Side-chain replacements in a minibinder against a bacterial Fe-S metabolism associated domain-containing protein

Target sequence: MRKLPERLEEIIEDFNYCEGQEKLEYLLEFAESLPPLPNWLQGRQAEMDQVHECITPIFIYPEKKGDGFFFHFDIPQESPTVRGFGAVLQQAFDGATLAQLQAVPNEFYLKMGLQSVLSGQRLNGISAMLAHMKRLAADLSIQ

Starting binder, 63 residues: SELRERIEELAEQLAEFLRARGITVDADNPEDLRRARLWINMLFDIDDPELIDEVLDEALRQQ

Predicted structure:
């Protein structure tokens, strides 16, 4: 049995209490909670990893502190679904180790029931974002 | 046209969604318009800002 990060388990449980379009309302709350890039990263989009699988311009930047990883997201305000994904992933994996990141399947959104309210294109977006986070963390872990 | 009919259908769906939640959109309130655009993106999976604006304009016209 895989052990999910505790924060991810909480988020999954909360989404499962939401019914139908309530999941989208909750996702919008996440989108509104996504912090802006820290000042030292402002204007440095060229140094961020772009998720080209998505039409929406999504940029991710990893930090490593000890064995823990932290992720910054730059996603347009006009793209609330994707911003919600970014906030969920940022909170779920805040301080996560490489092993913890790699243990979570890219389709973890199924446990949240998001397939009932989002298109396949949107769901592929969250999977691609997690896949990029895993690659970025792995790259930083080896040099 | 088929596109125009689709826009009208989406505008009706948006209005129903907002009404069910007690949300009104004041055409003169920029924040109301901003949030309505977010709902169009989320509900209908639309990223094209011109199409989003057409749905919003039609929804306001139907009010």
């Amino acid at each position: 049995m895989r052990k999910l990060p505790e924060r991810l388990e909480e988020i999954i449980e909360d989404f499962n209490y939401c019914e139908g379009q309530e999941k989208l309302e909750y996702l919008l709350e996440f989108a509104e909670s996504l912090p802006p890039l820290p000042n030292w990263l402002q204007g440095r989009q060229a140094e961020m990893d772009q998720v080209h699988e998505c039409i929406t311009p999504i940029f991710i930047y990893p930090e490593k502190k000890g064995d823990g990883f932290f992720f910054h997201f730059d996603i347009p305000q006009e793209s609330p679904t994707v911003r919600g994904f970014g906030a969920v992933l940022q909170q779920a994996f805040d301080g996560a180790t490489l092993a913890q990141l790699q243990a979570v399947p890219n389709e973890f959104y199924l446990k949240m029931g998001l397939q009932s309210v989002l298109s396949g294109q949107r769901l592929n977006g969250i999977s691609a974002m997690l896949a990029h986070m895993k690659r970025l963390a792995a790259d930083l872990s080896i040099q | 046209s088929e596109l125009r009919e689709r826009i009208e259908e989406l505008a009706e769906q948006l209005a129903e969604f907002l009404r069910a939640r007690g949300i009104t959109v004041d055409a003169d309130n920029p924040e109301d318009l901003r949030r309505a655009r977010l709902w169009i993106n989320m509900l209908f999976d639309i990223d094209d800002p011109e199409l989003i604006d057409e749905v919003l304009d039609e929804a306001l016209r139907q009010q």

The site on this Fe-S metabolism associated protein centres on a helix that bears the acidic Glu22, Glu25, Glu29 and Glu32 alongside Gln21, Tyr26 and the nonpolar Leu24, Leu27 and Leu28. Nearby on the target lie Gln77, Glu78, Pro80, Ser119 and Arg122.

In the starting binder, helix 1 rests Phe17 on target Gln21 and pairs Arg21 with target Glu25. Helix 2 pairs Arg35 with target Glu32 and lays Leu38, Trp39, Asn41 and Met42 across the target's leucines and Pro80. In the following loop, Asp45 and Asp47 form salt bridges with target Arg122.

All structures and binding effects here are computed, not measured. Each candidate is made from the best design so far, called the parent, and every replacement is in the binder.

Candidate 1. Asn41→Asp with Asp45→Gly, when compared with the parent, produces much looser predicted binding. In the parent, Asn41 lies against target Pro80, while Asp45 hydrogen-bonds to target Ser119 and pairs with Arg122. The candidate cannot be placed reliably on the target. Glycine has no side chain to make those bonds, and a new charge beside the proline may also be costly, but the effects cannot be separated. The parent stays.

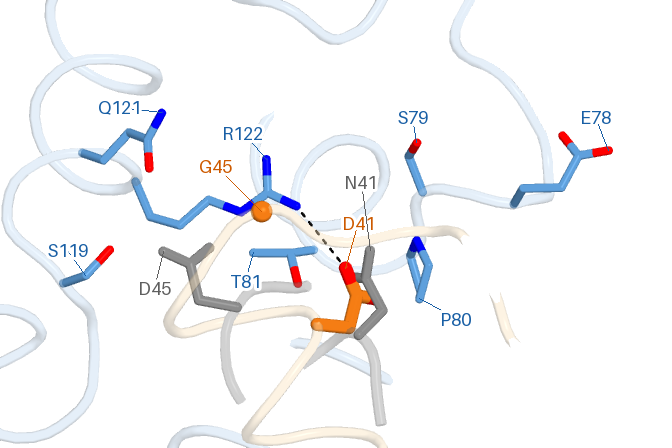
Asn41→Asp and Asp45→Gly near target Pro80, Ser119 and Arg122, with old side chains in gray, new ones in orange and target residues in blue. Only one of the repeated predictions is pictured each time, with dashes for its possible hydrogen bonds; the text goes by what most predictions agree on, which may be fewer bonds.

Candidate 2. It seems that Trp39→Leu and Asp45→Glu, when placed in the parent, are favorable to predicted binding. On helix 2, Trp39 spans target Leu24, Glu25 and Leu28. The smaller leucine keeps to Leu28, which binder Leu38 now touches too. In the loop, Glu45 gives up the salt bridge to target Arg122 but still lies against it, and hydrogen-bonds to both the side chain and backbone of target Ser119, plausibly through its extra reach. Binder Arg21 also gains a salt bridge to target Glu22. Either replacement may be responsible, and both carry forward.

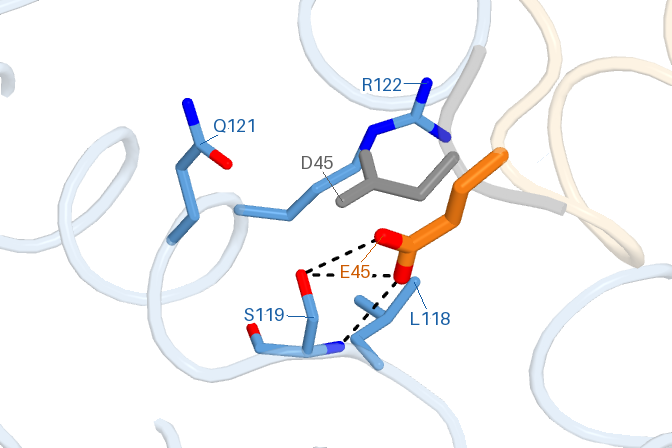
Asp45→Glu beside target Ser119 and Arg122.

Candidate 3. Consider Phe17→Val. Relative to the parent, predicted affinity is sharply lowered. This helix 1 position touches target Gln21 with either side chain, but contacts shift elsewhere. Binder Arg21 trades its salt bridge with target Glu22 for one with Glu29, and binder Ala20 and Ile23 settle against the acidic helix. In the binder's loop, Asp47 loses its salt bridge to target Arg122, and Glu45 its packing against target Ser119. Removing the ring may reseat the binder at the loop's expense. The parent is retained.

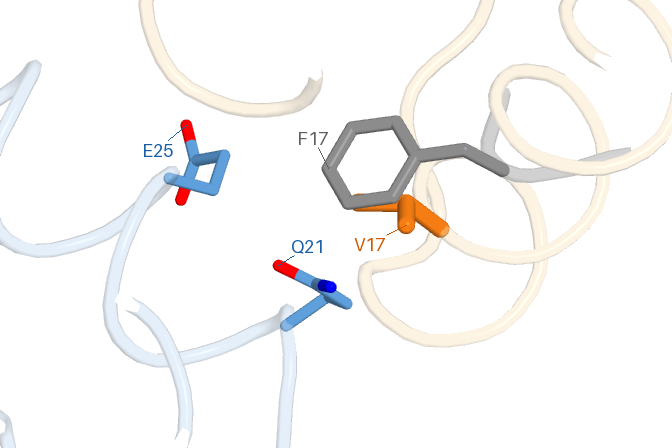
Phe17→Val beside target Gln21 and Glu25.

Candidate 4. The Glu45→Thr variant shows much poorer predicted binding. The parent's glutamate hydrogen-bonds to target Ser119 and leans on Arg122, and with threonine no dependable bound arrangement emerges. A short, branched, neutral side chain probably cannot stand in for the long carboxylate. As a lone replacement, it marks this loop position as important, and Glu45 stays.

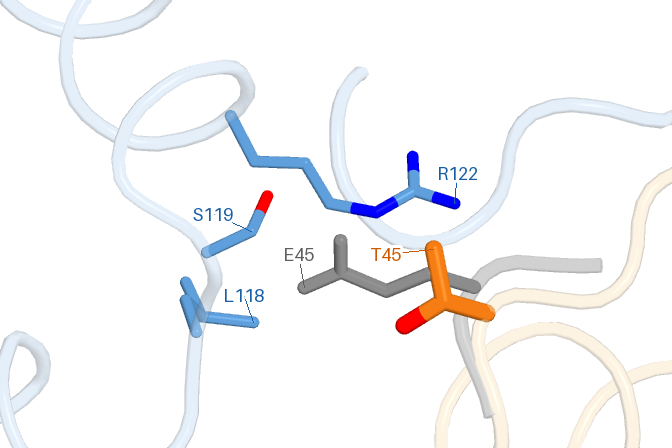
Glu45→Thr with target Leu118, Ser119 and Arg122.

Candidate 5. Bottom line on Arg6→Glu, Phe17→Val and Ile23→Lys: improved predicted binding. In the loop after helix 1, Ile23 only grazes target Glu25, whereas lysine forms salt bridges with both Glu25 and Glu29. Val17 touches target Gln21 and Glu25, and binder Arg21 moves its salt bridge from target Glu22 to Glu29 while lying against Tyr26. Position 6, on helix 1, has no lasting contact before or after. Since Val17 alone does badly in the same parent, its companions must make the difference, most plausibly the lysine facing the acidic helix. All three enter the new parent.

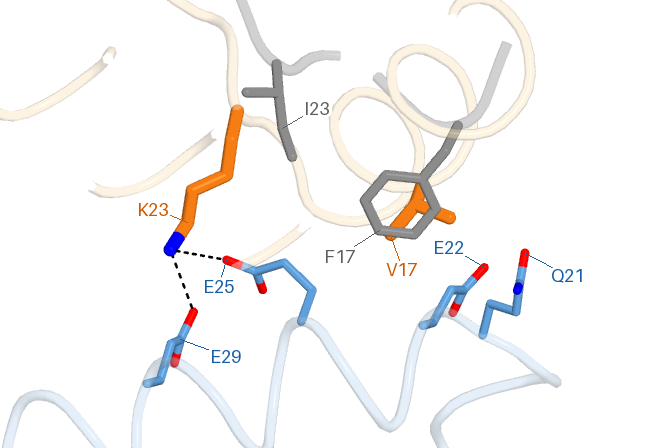
Phe17→Val and Ile23→Lys with target Gln21, Glu22, Glu25 and Glu29.

Candidate 6. Combining Ala20→Ile, Arg34→Glu and Leu39→Ala produces far looser modelled binding than the parent's. Position 20 touches target Glu22 either way, and position 34 loses only a glancing contact with target Gln77. Alanine at 39, however, scarcely reaches target Glu25 and Leu28, both of which leucine covers. Binder Leu38 also slips off target Leu28, and binder Arg21 swaps its salt bridge from target Glu25 to Glu22. Thinner nonpolar packing is a likely cause, though it is not isolated. None is kept.

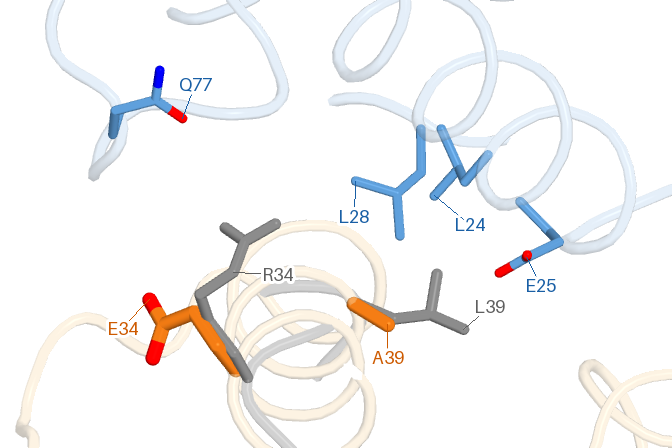
Leu39→Ala and Arg34→Glu with target Glu25, Leu28 and Gln77.

Candidate 7. Arg34→Asn, when placed in the parent, appears favorable to computed binding. The arginine on helix 2 just brushes target Gln77, and the asparagine has no persistent partner. Elsewhere, binder Lys23 stops packing against target Glu25 but keeps its salt bridges. These contacts do not explain the gain. Asn34 carries forward.

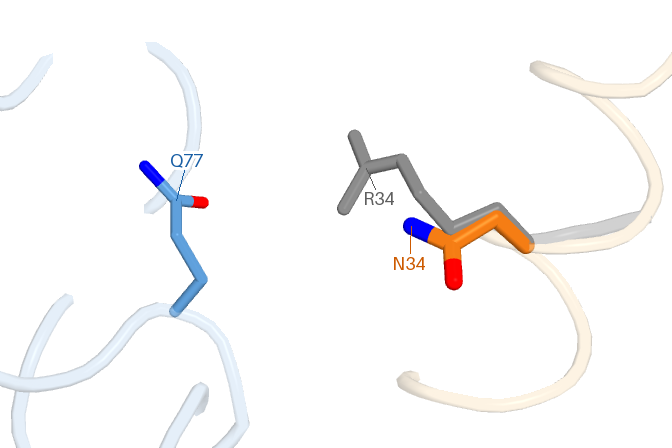
Arg34→Asn near target Gln77.

Candidate 8. Consider Asn41→Asp, Met42→Leu and Leu43→Ala, all late in helix 2. Expected affinity falls far below the parent's, and the complex has no trustworthy geometry. In the parent, Asn41 and Met42 both touch target Pro80 and hydrogen-bond to Arg122. Met42 also covers target Leu27 and Leu28, and Leu43 covers target Gln21 and Leu24. Branched leucine may fit less well than flexible methionine, alanine removes nonpolar surface, and aspartate is costly to strip of water. Any of these could contribute, and the parent stands.

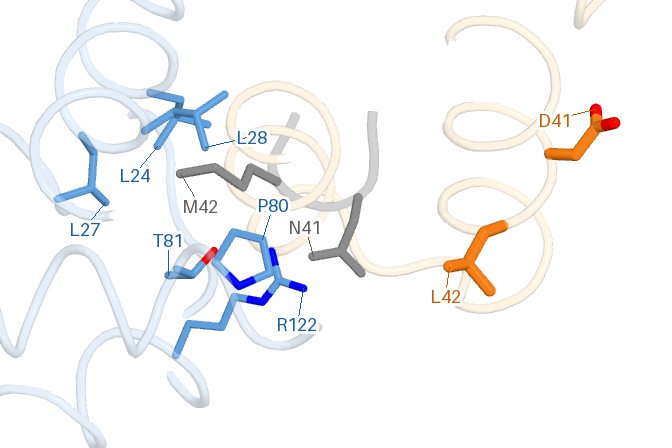
Met42→Leu and Asn41→Asp, laid onto the parent's pose, with target Leu27, Leu28, Pro80 and Arg122.

Candidate 9. The variant with Val17→Phe and Glu45→Asp shows much poorer computed binding. Both restore starting residues. Phe17 touches target Gln21 and Glu25 as valine does, but binder Ala20 and Arg21 lose packing against the acidic helix. Asp45 drops the hydrogen bonds to target Ser119 and, along with binder Asp47, pairs with target Arg122. The added salt bridges apparently do not cover the losses, whether these arise in the loop or on helix 1. Val17 and Glu45 remain.

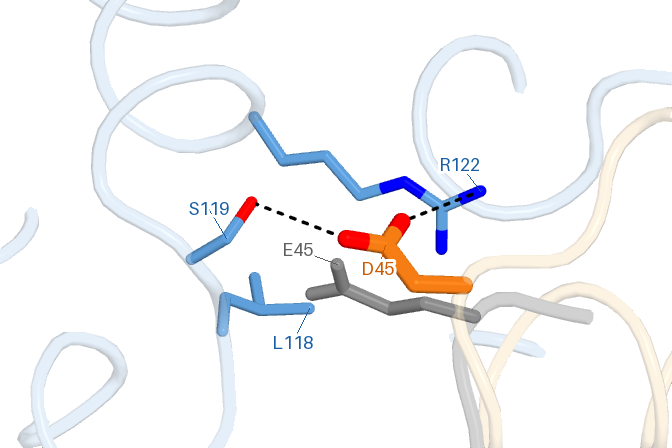
Glu45→Asp beside target Ser119 and Arg122.

Candidate 10. Bottom line on Arg21→Phe with Leu38→Ile: much poorer predicted binding. Phenylalanine lies against target Glu22, Glu25 and Tyr26 as arginine does, but cannot form its salt bridges to Glu25 and Glu29. Ile38 keeps leucine's partners, target Leu28 and Pro80. Meanwhile the backbones of binder Asn41 and Met42 lose their hydrogen bonds to target Arg122. The lost charge is a natural explanation, although a β-branched residue could also disturb helix 2. Neither is adopted.

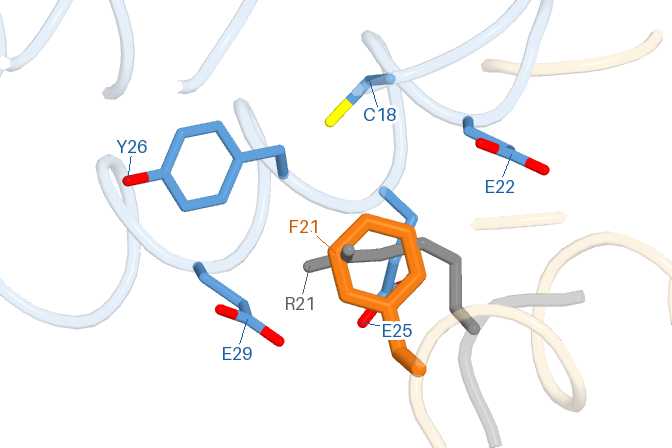
Arg21→Phe among target Glu22, Glu25, Tyr26 and Glu29.

Candidate 11. Val17→Arg, Asn41→Asp and Leu43→Gly, compared with the parent, produce far looser predicted binding. No convincing complex forms in the model, so only the old contacts offer clues. Val17 and Leu43 both rest on target Gln21, with Leu43 also on target Leu24. Arginine may crowd this spot, while glycine removes packing and tends to destabilize a helix. Aspartate again replaces the neutral amide beside target Pro80 and Arg122. The parent is unchanged.

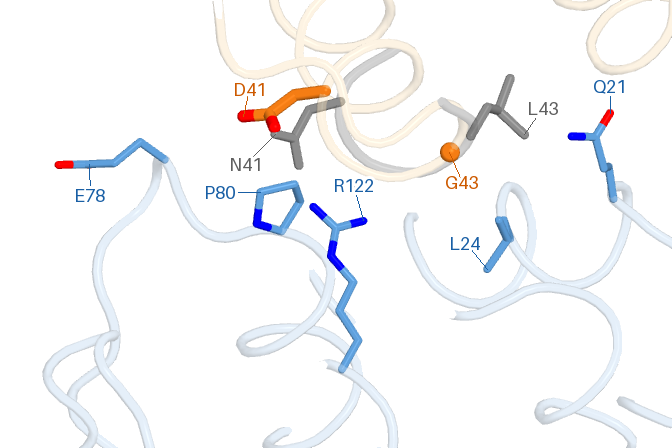
Asn41→Asp and Leu43→Gly, laid onto the parent's pose, with target Gln21, Leu24, Pro80 and Arg122.

Candidate 12. It seems that Lys23→Glu, Arg35→Ser and Leu39→Tyr together are strongly unfavorable to modelled binding. Lys23 pairs with target Glu25 and Glu29, and Arg35 with target Glu25 and Glu32, whereas neither successor holds a contact. Tyr39 keeps target Glu25 but leaves Leu28, and binder helix 1 loses some packing. Removing two positive charges and adding a negative one probably suits this acidic surface badly, though tyrosine may share the blame. All three are dropped.

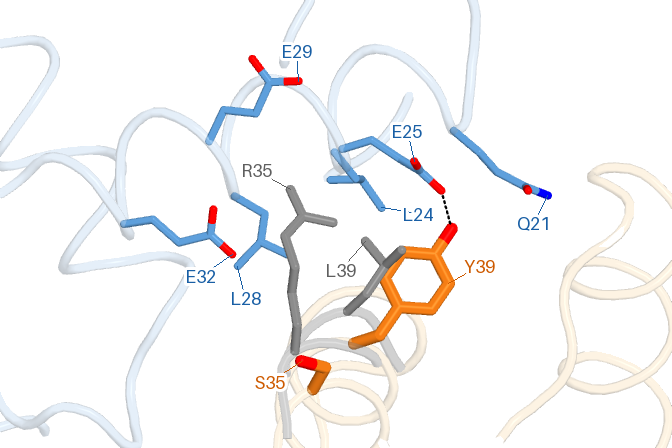
Leu39→Tyr and Arg35→Ser with target Glu25, Leu28, Glu29 and Glu32.

Candidate 13. Consider Ala20→Leu. Relative to the parent, predicted affinity is neither clearly raised nor lowered. Both side chains touch target Glu22 from helix 1, and the larger one finds no new partner. Extra nonpolar bulk seems to offer little beside a charged glutamate. Ala20 stays.

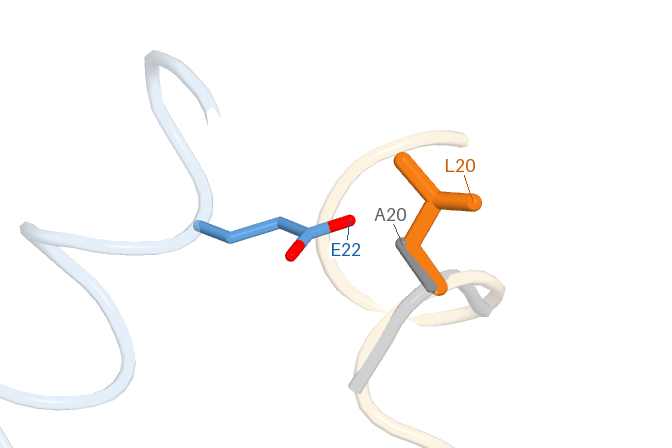
Ala20→Leu beside target Glu22.

Candidate 14. The variant carrying Arg21→Ser, Arg35→Met and Leu39→His shows much poorer expected binding, and its position on the target is uncertain. Between them, the parent's two arginines bridge to target Glu25, Glu29 and Glu32, which serine and methionine cannot do. Histidine also puts a polar ring where leucine meets target Leu28. Lost charge pairing and poorer packing may both matter. The parent is kept.

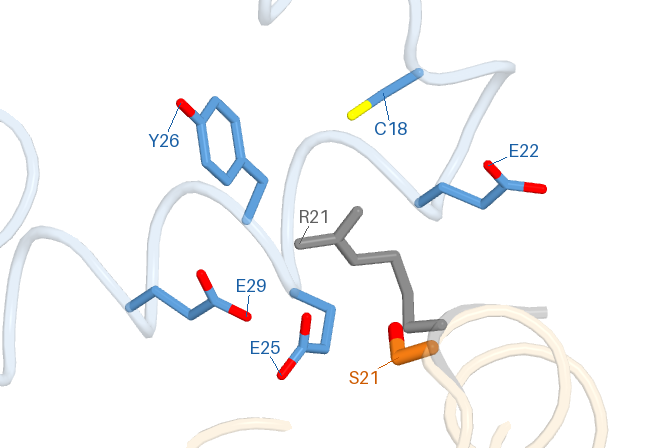
Arg21→Ser, laid onto the parent's pose, with target Glu22, Glu25, Tyr26 and Glu29.

Candidate 15. Bottom line on Leu39→Arg with Glu45→Asp: far weaker computed binding. Arg39 gains a salt bridge to target Glu25 but gives up Leu28. Asp45 and binder Asp47 pair with target Arg122, while the hydrogen bonds to target Ser119 disappear and binder helix 1 loses packing. Neither replacement is isolated, but the result again suggests that extra salt bridges need not repay lost packing and hydrogen bonds. Leu39 and Glu45 remain.

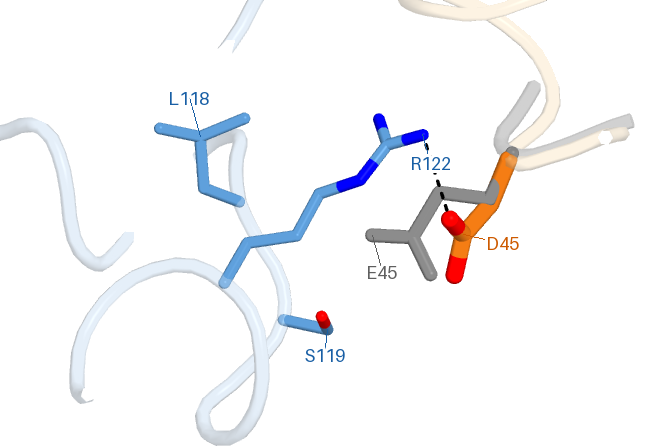
Glu45→Asp with target Leu118, Ser119 and Arg122.

Candidate 16. Leu38→Gln, when compared with the parent, produces looser predicted binding. From helix 2, glutamine still touches target Leu28 and Pro80, and it adds a hydrogen bond to the backbone of target Gln77. That bond probably does not offset the cost of putting a polar amide against two nonpolar residues. Leu38 stays.

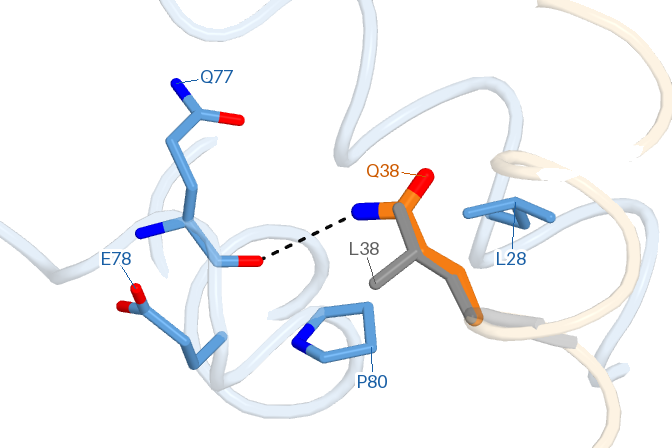
Leu38→Gln with target Leu28, Gln77 and Pro80.

The best design overall is candidate 7, which carries Arg6→Glu, Phe17→Val, Ile23→Lys, Arg34→Asn, Trp39→Leu and Asp45→Glu. It is predicted to bind far better than the starting binder, and its interface is modelled with confidence.

Final binder: SELREEIEELAEQLAEVLRARGKTVDADNPEDLNRARLLINMLFEIDDPELIDEVLDEALRQQ

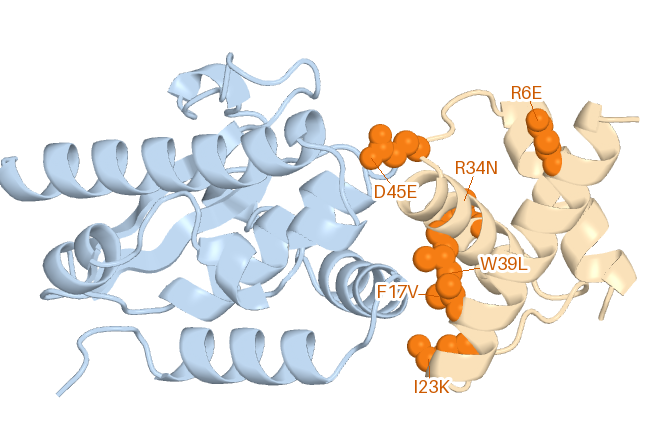
The whole final complex, with the target in pale blue, the binder in pale orange and side chains that differ from the start as orange spheres.

Against this target, the predictions favor long, positively charged side chains at binder positions 21, 23 and 35, facing target Glu25, Glu29 and Glu32. Beside them, they favor nonpolar packing by binder Leu38, Leu39, Met42 and Leu43 over the target's leucines and Pro80. Binder Asn41 and Glu45 supply hydrogen bonds to target Arg122 and Ser119, respectively. On binder helix 1, Val17 is favored only in company with Lys23 and Glu6, and position 20 accepts alanine or leucine. Binder Asn34 is preferred to arginine for no evident reason.

The clearest things to avoid in the binder are threonine at 45 and glutamine at 38, each unfavorable on its own. Combined replacements also argue, less directly, against aspartate at 41 or 45, against shrinking Leu39 or Leu43, against removing the positive charges that face the acidic helix, and against trading the cover over target Leu28 for another salt bridge.